The surface that the binder covers is a greasy strip bordered by charge: leucines from a helix lie beside an isoleucine from a strand, while loops add a tryptophan, lysines and acids around them. It belongs to a Fic family protein from Prevotella, of which the chain shown may be a single domain. The binder is a nanobody of 114 residues, and both chains are numbered sequentially as shown. No laboratory measurement supports what follows; the structures and the binding outcomes are both computed.

Target sequence: MMPTSNHQQKEVLTALLTGERHIQKLMNVCGYKDRDSFRKSVLNVMIEKEWVTMTLPDKPKSKSQRYVITEKDKKEI

Starting nanobody: QVQLVETGGGLVQPGGSLRLSCTASGFTVSDYRMTWYRQAPGKQRELVAVIFSIEDFTNYTDSVRGRFTISRDNTKNMVYLQMNSLKPEDTAVYYCNVGNGNSWGQGTQVTVSS

Here is the predicted structure of the unmutated complex.
Amino acid sequence: MMPTSNHQQKEVLTALLTGERHIQKLMNVCGYKDRDSFRKSVLNVMIEKEWVTMTLPDKPKSKSQRYVITEKDKKEI
Amino acid sequence: QVQLVETGGGLVQPGGSLRLSCTASGFTVSDYRMTWYRQAPGKQRELVAVIFSIEDFTNYTDSVRGRFTISRDNTKNMVYLQMNSLKPEDTAVYYCNVGNGNSWGQGTQVTVSS
Repeated sequence: MMPTSNHQQKEVLTALLTGERHIQKLMNVCGYKDRDSFRKSVLNVMIEKEWVTMTLPDKPKSKSQRYVITEKDKKEI
Repeated sequence: QVQLVETGGGLVQPGGSLRLSCTASGFTVSDYRMTWYRQAPGKQRELVAVIFSIEDFTNYTDSVRGRFTISRDNTKNMVYLQMNSLKPEDTAVYYCNVGNGNSWGQGTQVTVSS
């Protein structure tokens, strides 16, 4: 049985623990092959929930776009 | 200041169970990602389990998935690692940490030996 969106969301967050990532890395850890489907089903949902943010929010389709975990899970002490 | 104190380690036979506790002070555990790491002699410290502040999502390194469970108790400001079906390969000093913190305590020794 294929993983649910919660499983994919966890894998995205885990991949972002060590720094910002391009969309291809996030697709790879989630087992997605289709970029547009991944954006709609996983990535855009997490951005809308403010769990993930874009480094270039004014250029959402840029090939230089990177994604980072939200400040709450990025906090350092 | 921030302090993390690991307890609950010990000597256990293969197949046994242990519960590790991480007592946190100086911050609220529910506001941060909390992580258990372990380090065996001669090896690099490795991630074991993470609990995110986001929705209490958890994840695990593959070698412990299905056997270990990370959790937290926000009323006690504590994080736990329940370790079941222990194997000799789990022998290590276990550490908890907050976010990307660089401060490490003494950890708690887990030894799995017949």

In the starting model, CDR2 carries much of the interface. Phe52 packs against target Leu13, Leu17 and Ile69, Phe57 covers Gln9, Lys10, Leu13 and Trp51, and Asn59 hydrogen-bonds to Glu11 and Thr14. From CDR1, Tyr32 and Phe27 reach target Ile77, while Arg33 lies on Leu17. This design is the first reference.

The first mutant carries Arg33→Asp + Ile54→Asp and is predicted to diminish binding. In the reference, Arg33 rests on target Leu17 and Ile54 on Leu13 and Trp51. The mutant's own pose is too uncertain to show what replaces these contacts. A likely reason is that both new side chains bring a negative charge to a mostly nonpolar patch.

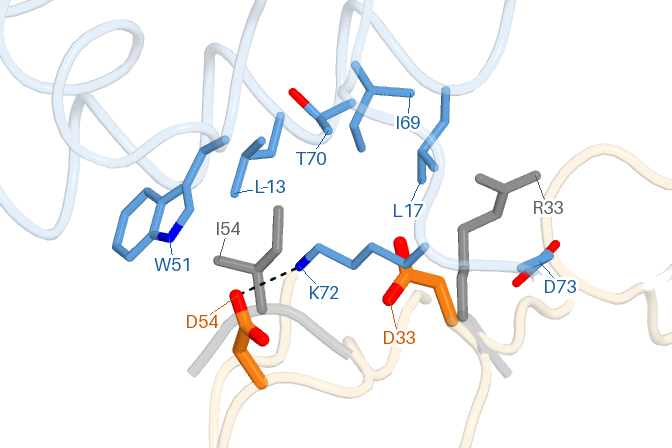
Arg33→Asp and Ile54→Asp near target Leu13, Leu17, Trp51 and Ile69, with old side chains in gray, new ones in orange and the target's residues in blue. In every panel, a dashed line is a polar contact in that particular model; the text follows the consensus of the predictions, so the two can differ.

The next mutant combines Phe27→Leu + Phe57→Leu + Asn100→Val, and it too is predicted to diminish binding. Phe27 packs on target Ile77, and Phe57 spans Gln9, Lys10, Leu13 and Trp51; Asn100, in CDR3, only grazes Lys74 and Lys75. The model gives no dependable placement for the replacements. Leucine is smaller than phenylalanine and has no aromatic ring, which may cost contact at position 57.

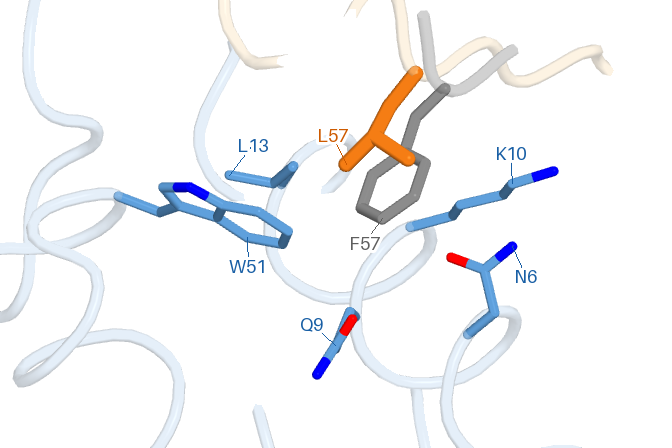
Phe57→Leu beside target Gln9, Lys10, Leu13 and Trp51.

Asn59→Leu + Val98→Asp is likewise predicted to diminish binding. Asn59 supplies hydrogen bonds to target Glu11 and Thr14, whereas Val98 in CDR3 has no lasting contact with the target. How the mutant sits is unclear, but leucine's side chain cannot form hydrogen bonds, so the loss of asparagine's polar group probably matters.

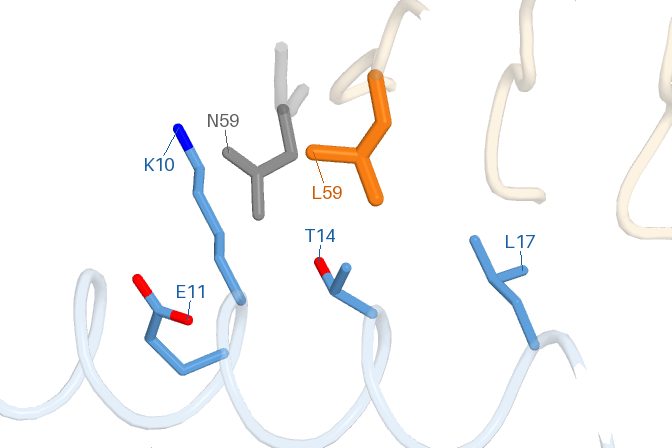
Asn59→Leu near target Lys10, Glu11, Thr14 and Leu17.

With Tyr32→Trp + Phe52→Lys, binding is again predicted to diminish. Tyr32 lies against target Lys75 and Ile77, and Phe52 fills the space around Leu13, Leu17 and Ile69. The mutant's contacts cannot be read with confidence. The lysine is the likelier problem, since it would put a positive charge among nonpolar side chains, but the pair was not separated.

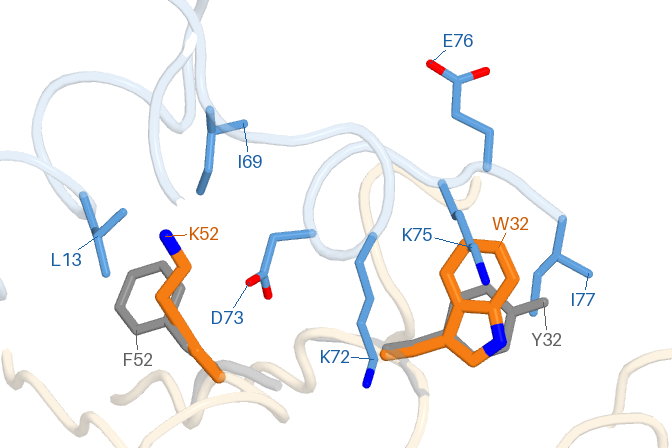
Tyr32→Trp and Phe52→Lys near target Leu13, Ile69, Lys75 and Ile77, with the mutant laid onto the earlier design's pose.

The mutant Asp31→Trp + Phe57→Thr is predicted to diminish binding as well. Asp31, in CDR1, makes only light contact with target Lys72, while Phe57 has its broad packing over Gln9, Lys10, Leu13 and Trp51. No reliable pose shows the new arrangement. Threonine is small and partly polar, so it probably cannot cover the same area as phenylalanine.

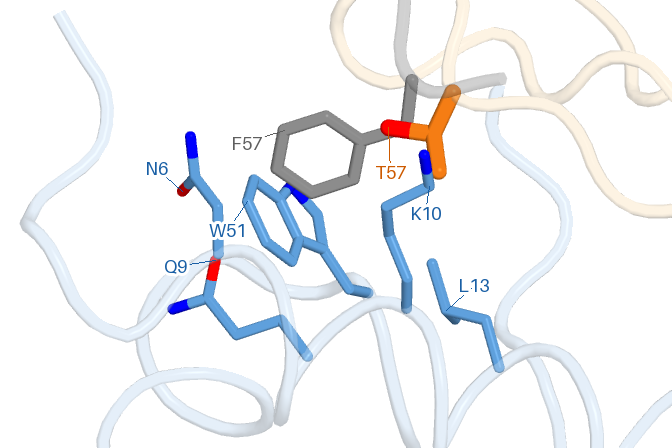
Phe57→Thr beside target Gln9, Lys10, Leu13 and Trp51.

Tyr32→His + Phe52→Tyr + Glu55→Leu is also predicted to diminish binding. Before substitution, Tyr32 packs on target Lys75 and Ile77, Phe52 on Leu13, Leu17 and Ile69, and Glu55, at the CDR2 tip, on Trp51. The new contacts remain unresolved. One plausible cost is the polar hydroxyl that tyrosine brings to the nonpolar site of Phe52, though the other two substitutions may contribute.

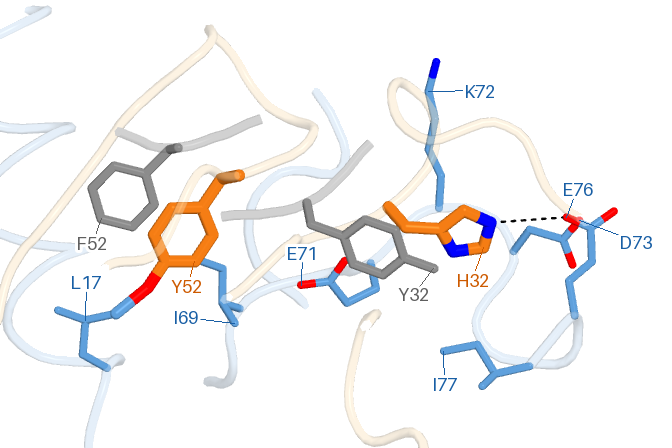
Tyr32→His and Phe52→Tyr near target Leu17, Ile69, Asp73 and Ile77.

The mutant with Glu55→Lys + Thr58→Asp is predicted to boost binding, and it becomes the reference. Glu55 gives up its packing on target Trp51, and Lys55 finds no lasting partner in this model. Thr58, which had only brushed Lys10, becomes an aspartate that forms a salt bridge with it. This pairing of opposite charges may explain the gain, even though Phe52 loses contact with Ile69 and Ile54 with Leu13.

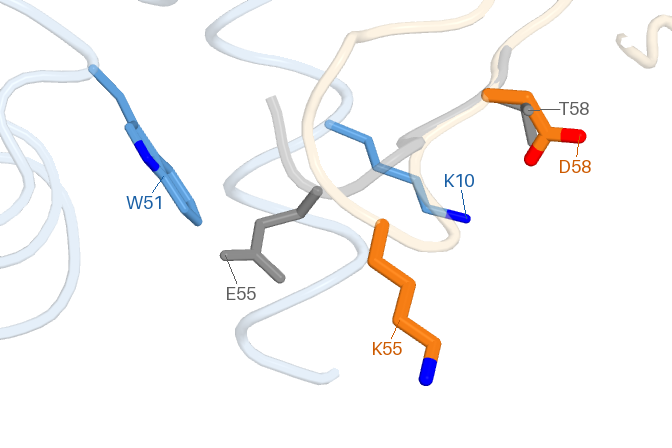
Glu55→Lys and Thr58→Asp near target Lys10 and Trp51.

Built on that design, Tyr32→Trp + Arg33→His + Asn100→Tyr is predicted to boost binding by a large margin and becomes the new reference. Tyr32 had packed on target Lys74 and Ile77; Trp32 covers Glu71, Asp73, Lys75 and Ile77. Arg33 had packed on Leu17 and formed a salt bridge with Glu71. His33 keeps Leu17, adds Ile69, and hydrogen-bonds to Glu71 through both its backbone and its side chain. Asn100 had no lasting contact, but Tyr100 packs on Leu16, Leu17, Gly19, Val68 and Ile69, and its side chain hydrogen-bonds to the backbone of Leu16 and Ile69. The whole pose shifts, and Asp31 gains a backbone-to-backbone hydrogen bond with Lys72. Larger aromatic surface probably helps, but the three substitutions cannot be credited separately.

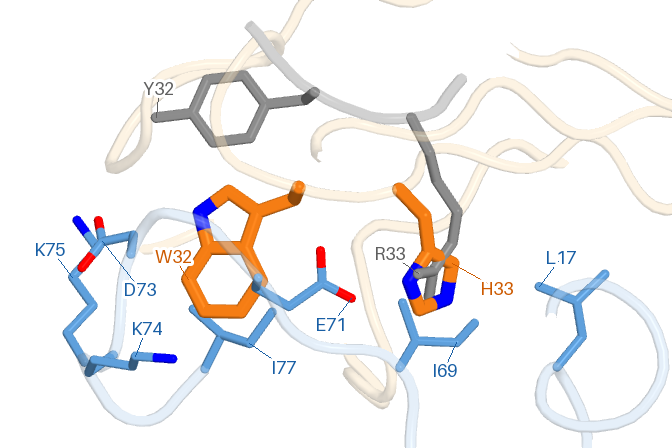
Tyr32→Trp and Arg33→His near target Leu17, Glu71, Asp73, Lys75 and Ile77.

Asp31→Tyr + Val50→Glu is predicted to diminish binding strongly. In the reference, Asp31 bonds to the backbone of target Lys72 through its own backbone and packs on Lys72 and Asp73, although its charge lies uncomfortably close to that of Asp73. Val50, in CDR2, packs on Leu17. The mutant's placement is not trustworthy enough to trace either change. Setting a charged glutamate against a leucine is a likely penalty.

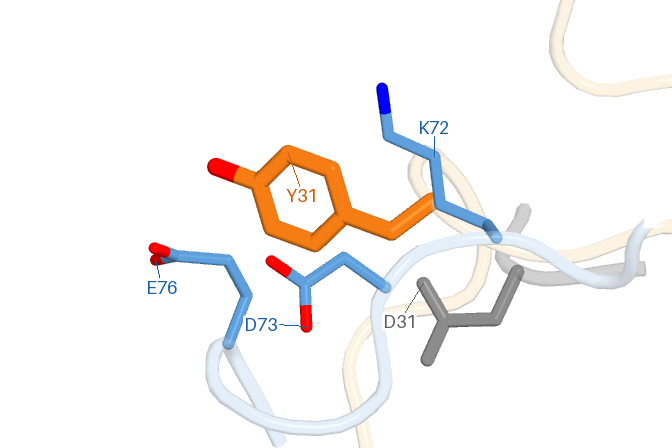
Asp31→Tyr near target Lys72, Asp73 and Glu76.

A milder change at the same CDR1 position, Asp31→Glu + Asn59→Leu, is still predicted to diminish binding. Glu31 keeps the charge but only skims target Glu71 through Lys74, without the backbone bond to Lys72. Leu59 packs on Lys10 in place of asparagine's hydrogen bond to Thr14. New hydrogen bonds from the side chains of His33 and Ser53, to the backbone of Leu17 and Lys72, do not rescue the prediction. The nonpolar leucine probably cannot make up for the lost polar contact.

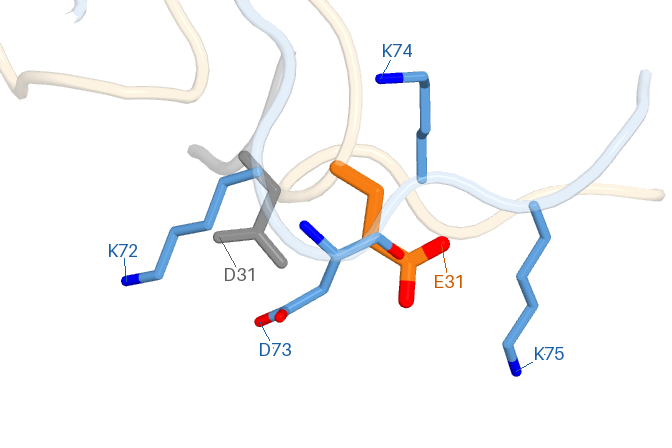
Asp31→Glu near target Lys72, Asp73, Lys74 and Lys75.

Phe52→Tyr + Ile54→Phe is predicted to diminish binding by a wide margin. Tyr52 retains target Leu13 and Ile69 and gains hydrogen bonds to both the side chain and the backbone of Thr14, but it loses Leu17. Ile54 had packed on Trp51, Thr70 and Glu71; Phe54 turns to Leu13, Trp51 and Ile69. Elsewhere, Ser53 loses its backbone hydrogen bond to Lys72, and Tyr100 its packing on Leu16. The added bulk may disturb these neighbors, although the new contacts alone do not account for so large a drop.

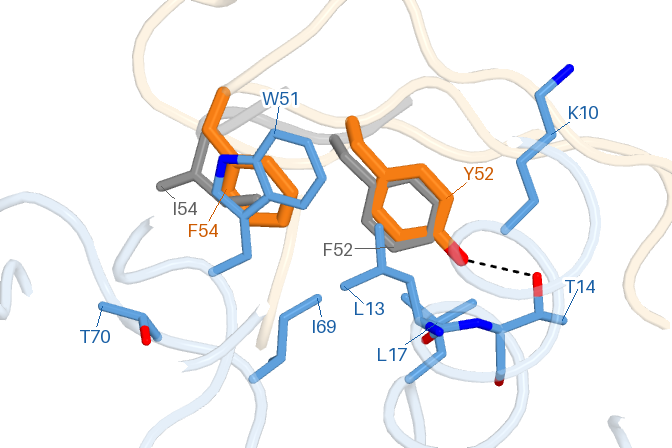
Phe52→Tyr and Ile54→Phe near target Leu13, Thr14, Leu17, Trp51 and Ile69.

Ser53→Thr + Gly99→Arg + Tyr100→Val is predicted to diminish binding. Thr53 loses both of serine's hydrogen bonds, one to target Glu71 and one from its backbone to Lys72. Arg99 does form a salt bridge with Glu71, where Gly99 had made only slight contact. Val100, however, packs on Ile77 alone, giving up Tyr100's broad packing and its bonds to the backbone of Leu16 and Ile69. Valine has neither a ring nor a hydroxyl, which probably outweighs the new charge pair.

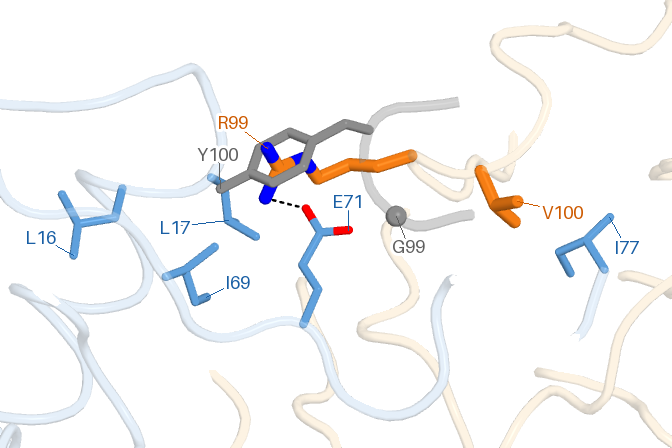
Gly99→Arg and Tyr100→Val near target Leu16, Leu17, Ile69, Glu71 and Ile77, with the old binder laid onto the new pose.

The mutant Trp32→Tyr + Ile54→Asp + Tyr100→Phe is predicted to diminish binding strongly. Tyr32 keeps target Lys75 and Ile77 but loses Glu71 and Asp73. Asp54 exchanges packing on Trp51, Thr70 and Glu71 for an unfavorable position near the like charge of Asp73. Phe100 still packs on Leu17 and Ile69 but makes no hydrogen bonds, as expected for a side chain without tyrosine's hydroxyl. Asp31 also loses its contacts with Lys72, and the shares of the three substitutions remain unknown.

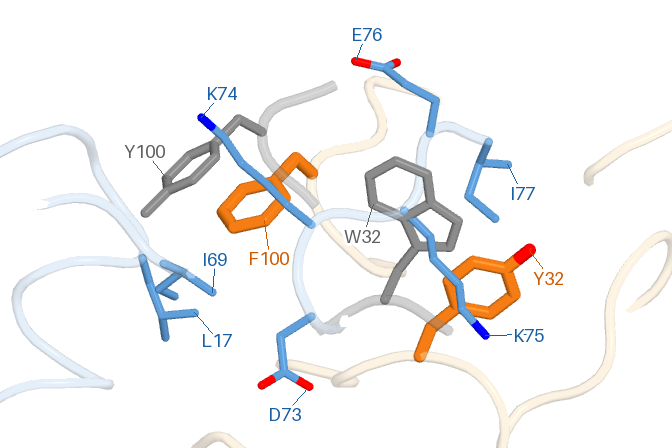
Trp32→Tyr and Tyr100→Phe near target Leu17, Ile69, Asp73, Lys75 and Ile77.

Ser53→Asp + Val98→Pro is predicted to diminish binding by a large amount. Asp53 loses serine's hydrogen bonds to target Glu71 and Lys72 and only touches the latter. Pro98 packs on Ile77, just as Val98 does in the reference. Phe27 gains contact with Ile77, but Asp31 loses its contacts with Lys72 and Asp73. Repulsion between the new aspartate and nearby Glu71 is a plausible cause.

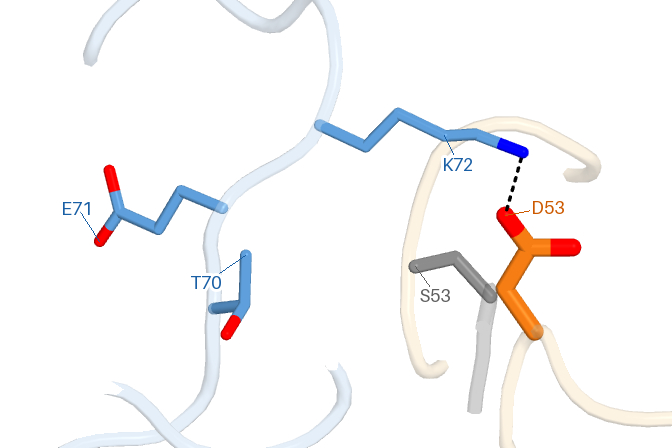
Ser53→Asp near target Thr70, Glu71 and Lys72.

With Trp32→Tyr + Lys55→Glu + Phe57→Leu, binding is predicted to diminish. Tyr32 packs on target Glu71, Asp73 and Ile77, and its side chain hydrogen-bonds to Asp73 and to the backbone of Lys75. Lys55 packs on Trp51 in the reference, and Glu55 does the same, so that contact offers no explanation. Phe57 had covered Asn6, Gln9, Lys10 and Leu13, whereas Leu57 reaches only Trp51. The smaller side chain at 57 may therefore account for part of the loss.

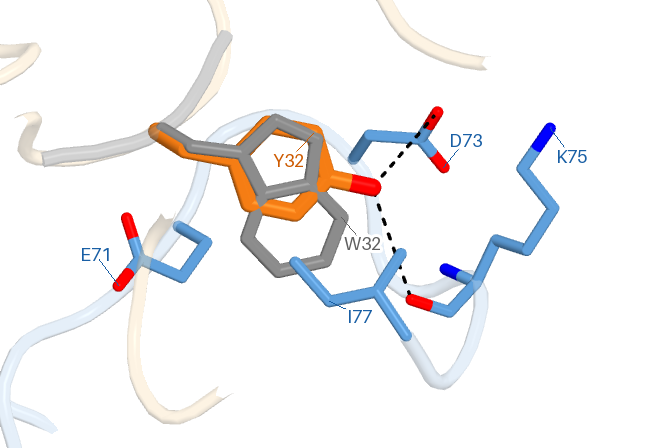
Trp32→Tyr near target Glu71, Asp73, Lys75 and Ile77.

Ser53→Thr + Ile54→Pro is predicted to diminish binding strongly. Thr53 barely meets target Glu71 and makes neither of serine's hydrogen bonds. Pro54 holds on to Trp51 but loses Thr70 and Glu71, while Trp32 gains Lys74. The missing polar contacts at 53 probably contribute, though the drop cannot be assigned to one position.

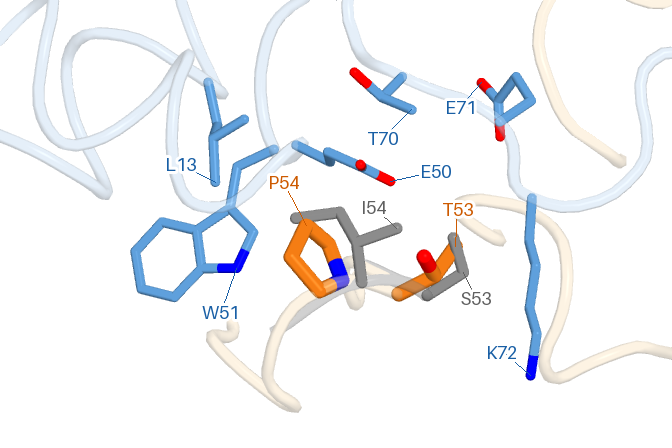
Ser53→Thr and Ile54→Pro near target Trp51, Thr70, Glu71 and Lys72.

The best design overall is thus the mutant with Trp32, His33 and Tyr100, which also carries Lys55 and Asp58. It is predicted to bind far better than the starting nanobody, with moderate confidence in its modelled interface. In this pose, Asp58 contacts Lys10 by a backbone hydrogen bond and no longer by the salt bridge.

Best design: QVQLVETGGGLVQPGGSLRLSCTASGFTVSDWHMTWYRQAPGKQRELVAVIFSIKDFDNYTDSVRGRFTISRDNTKNMVYLQMNSLKPEDTAVYYCNVGYGNSWGQGTQVTVSS

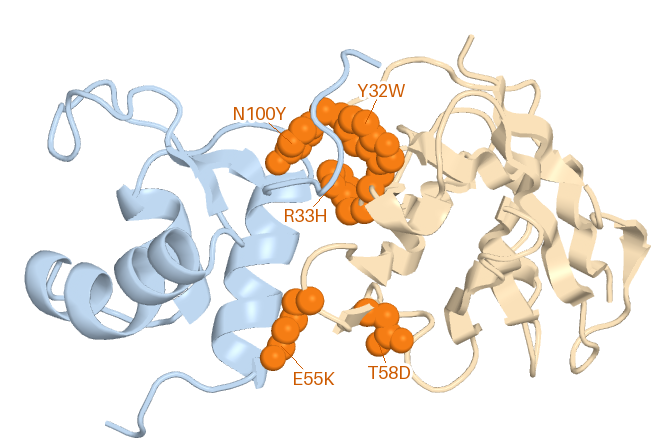
The whole complex, with the target in pale blue, the binder in pale orange and the side chains that differ from the start shown as orange spheres.

What this target wants from a binder, so far as the predictions show, is a nonpolar, largely aromatic core with polar contacts at its edge. They favor phenylalanine at 52 and 57, facing the helix leucines and their surroundings; every replacement tried there fell, always alongside other substitutions. At 100, tyrosine is favored for combining a ring with a hydroxyl, and neither valine nor phenylalanine kept its hydrogen bonds. Tryptophan at 32 and histidine at 33 suit the stretch around Glu71 to Ile77, but tryptophan also appeared in a losing mutant, so its value may depend on its partners. Small, polar serine at 53 and asparagine at 59 appear worth keeping for their hydrogen bonds, as does aspartate at 31 for its place beside Lys72. Isoleucine at 54 outlasted aspartate, phenylalanine and proline. Lysine at 55 and aspartate at 58 improved the prediction only as a pair, so their separate worth is open. The predictions advise against charge facing the leucines, extra acids near Glu71 and Asp73, and small side chains where a broad aromatic ring now lies.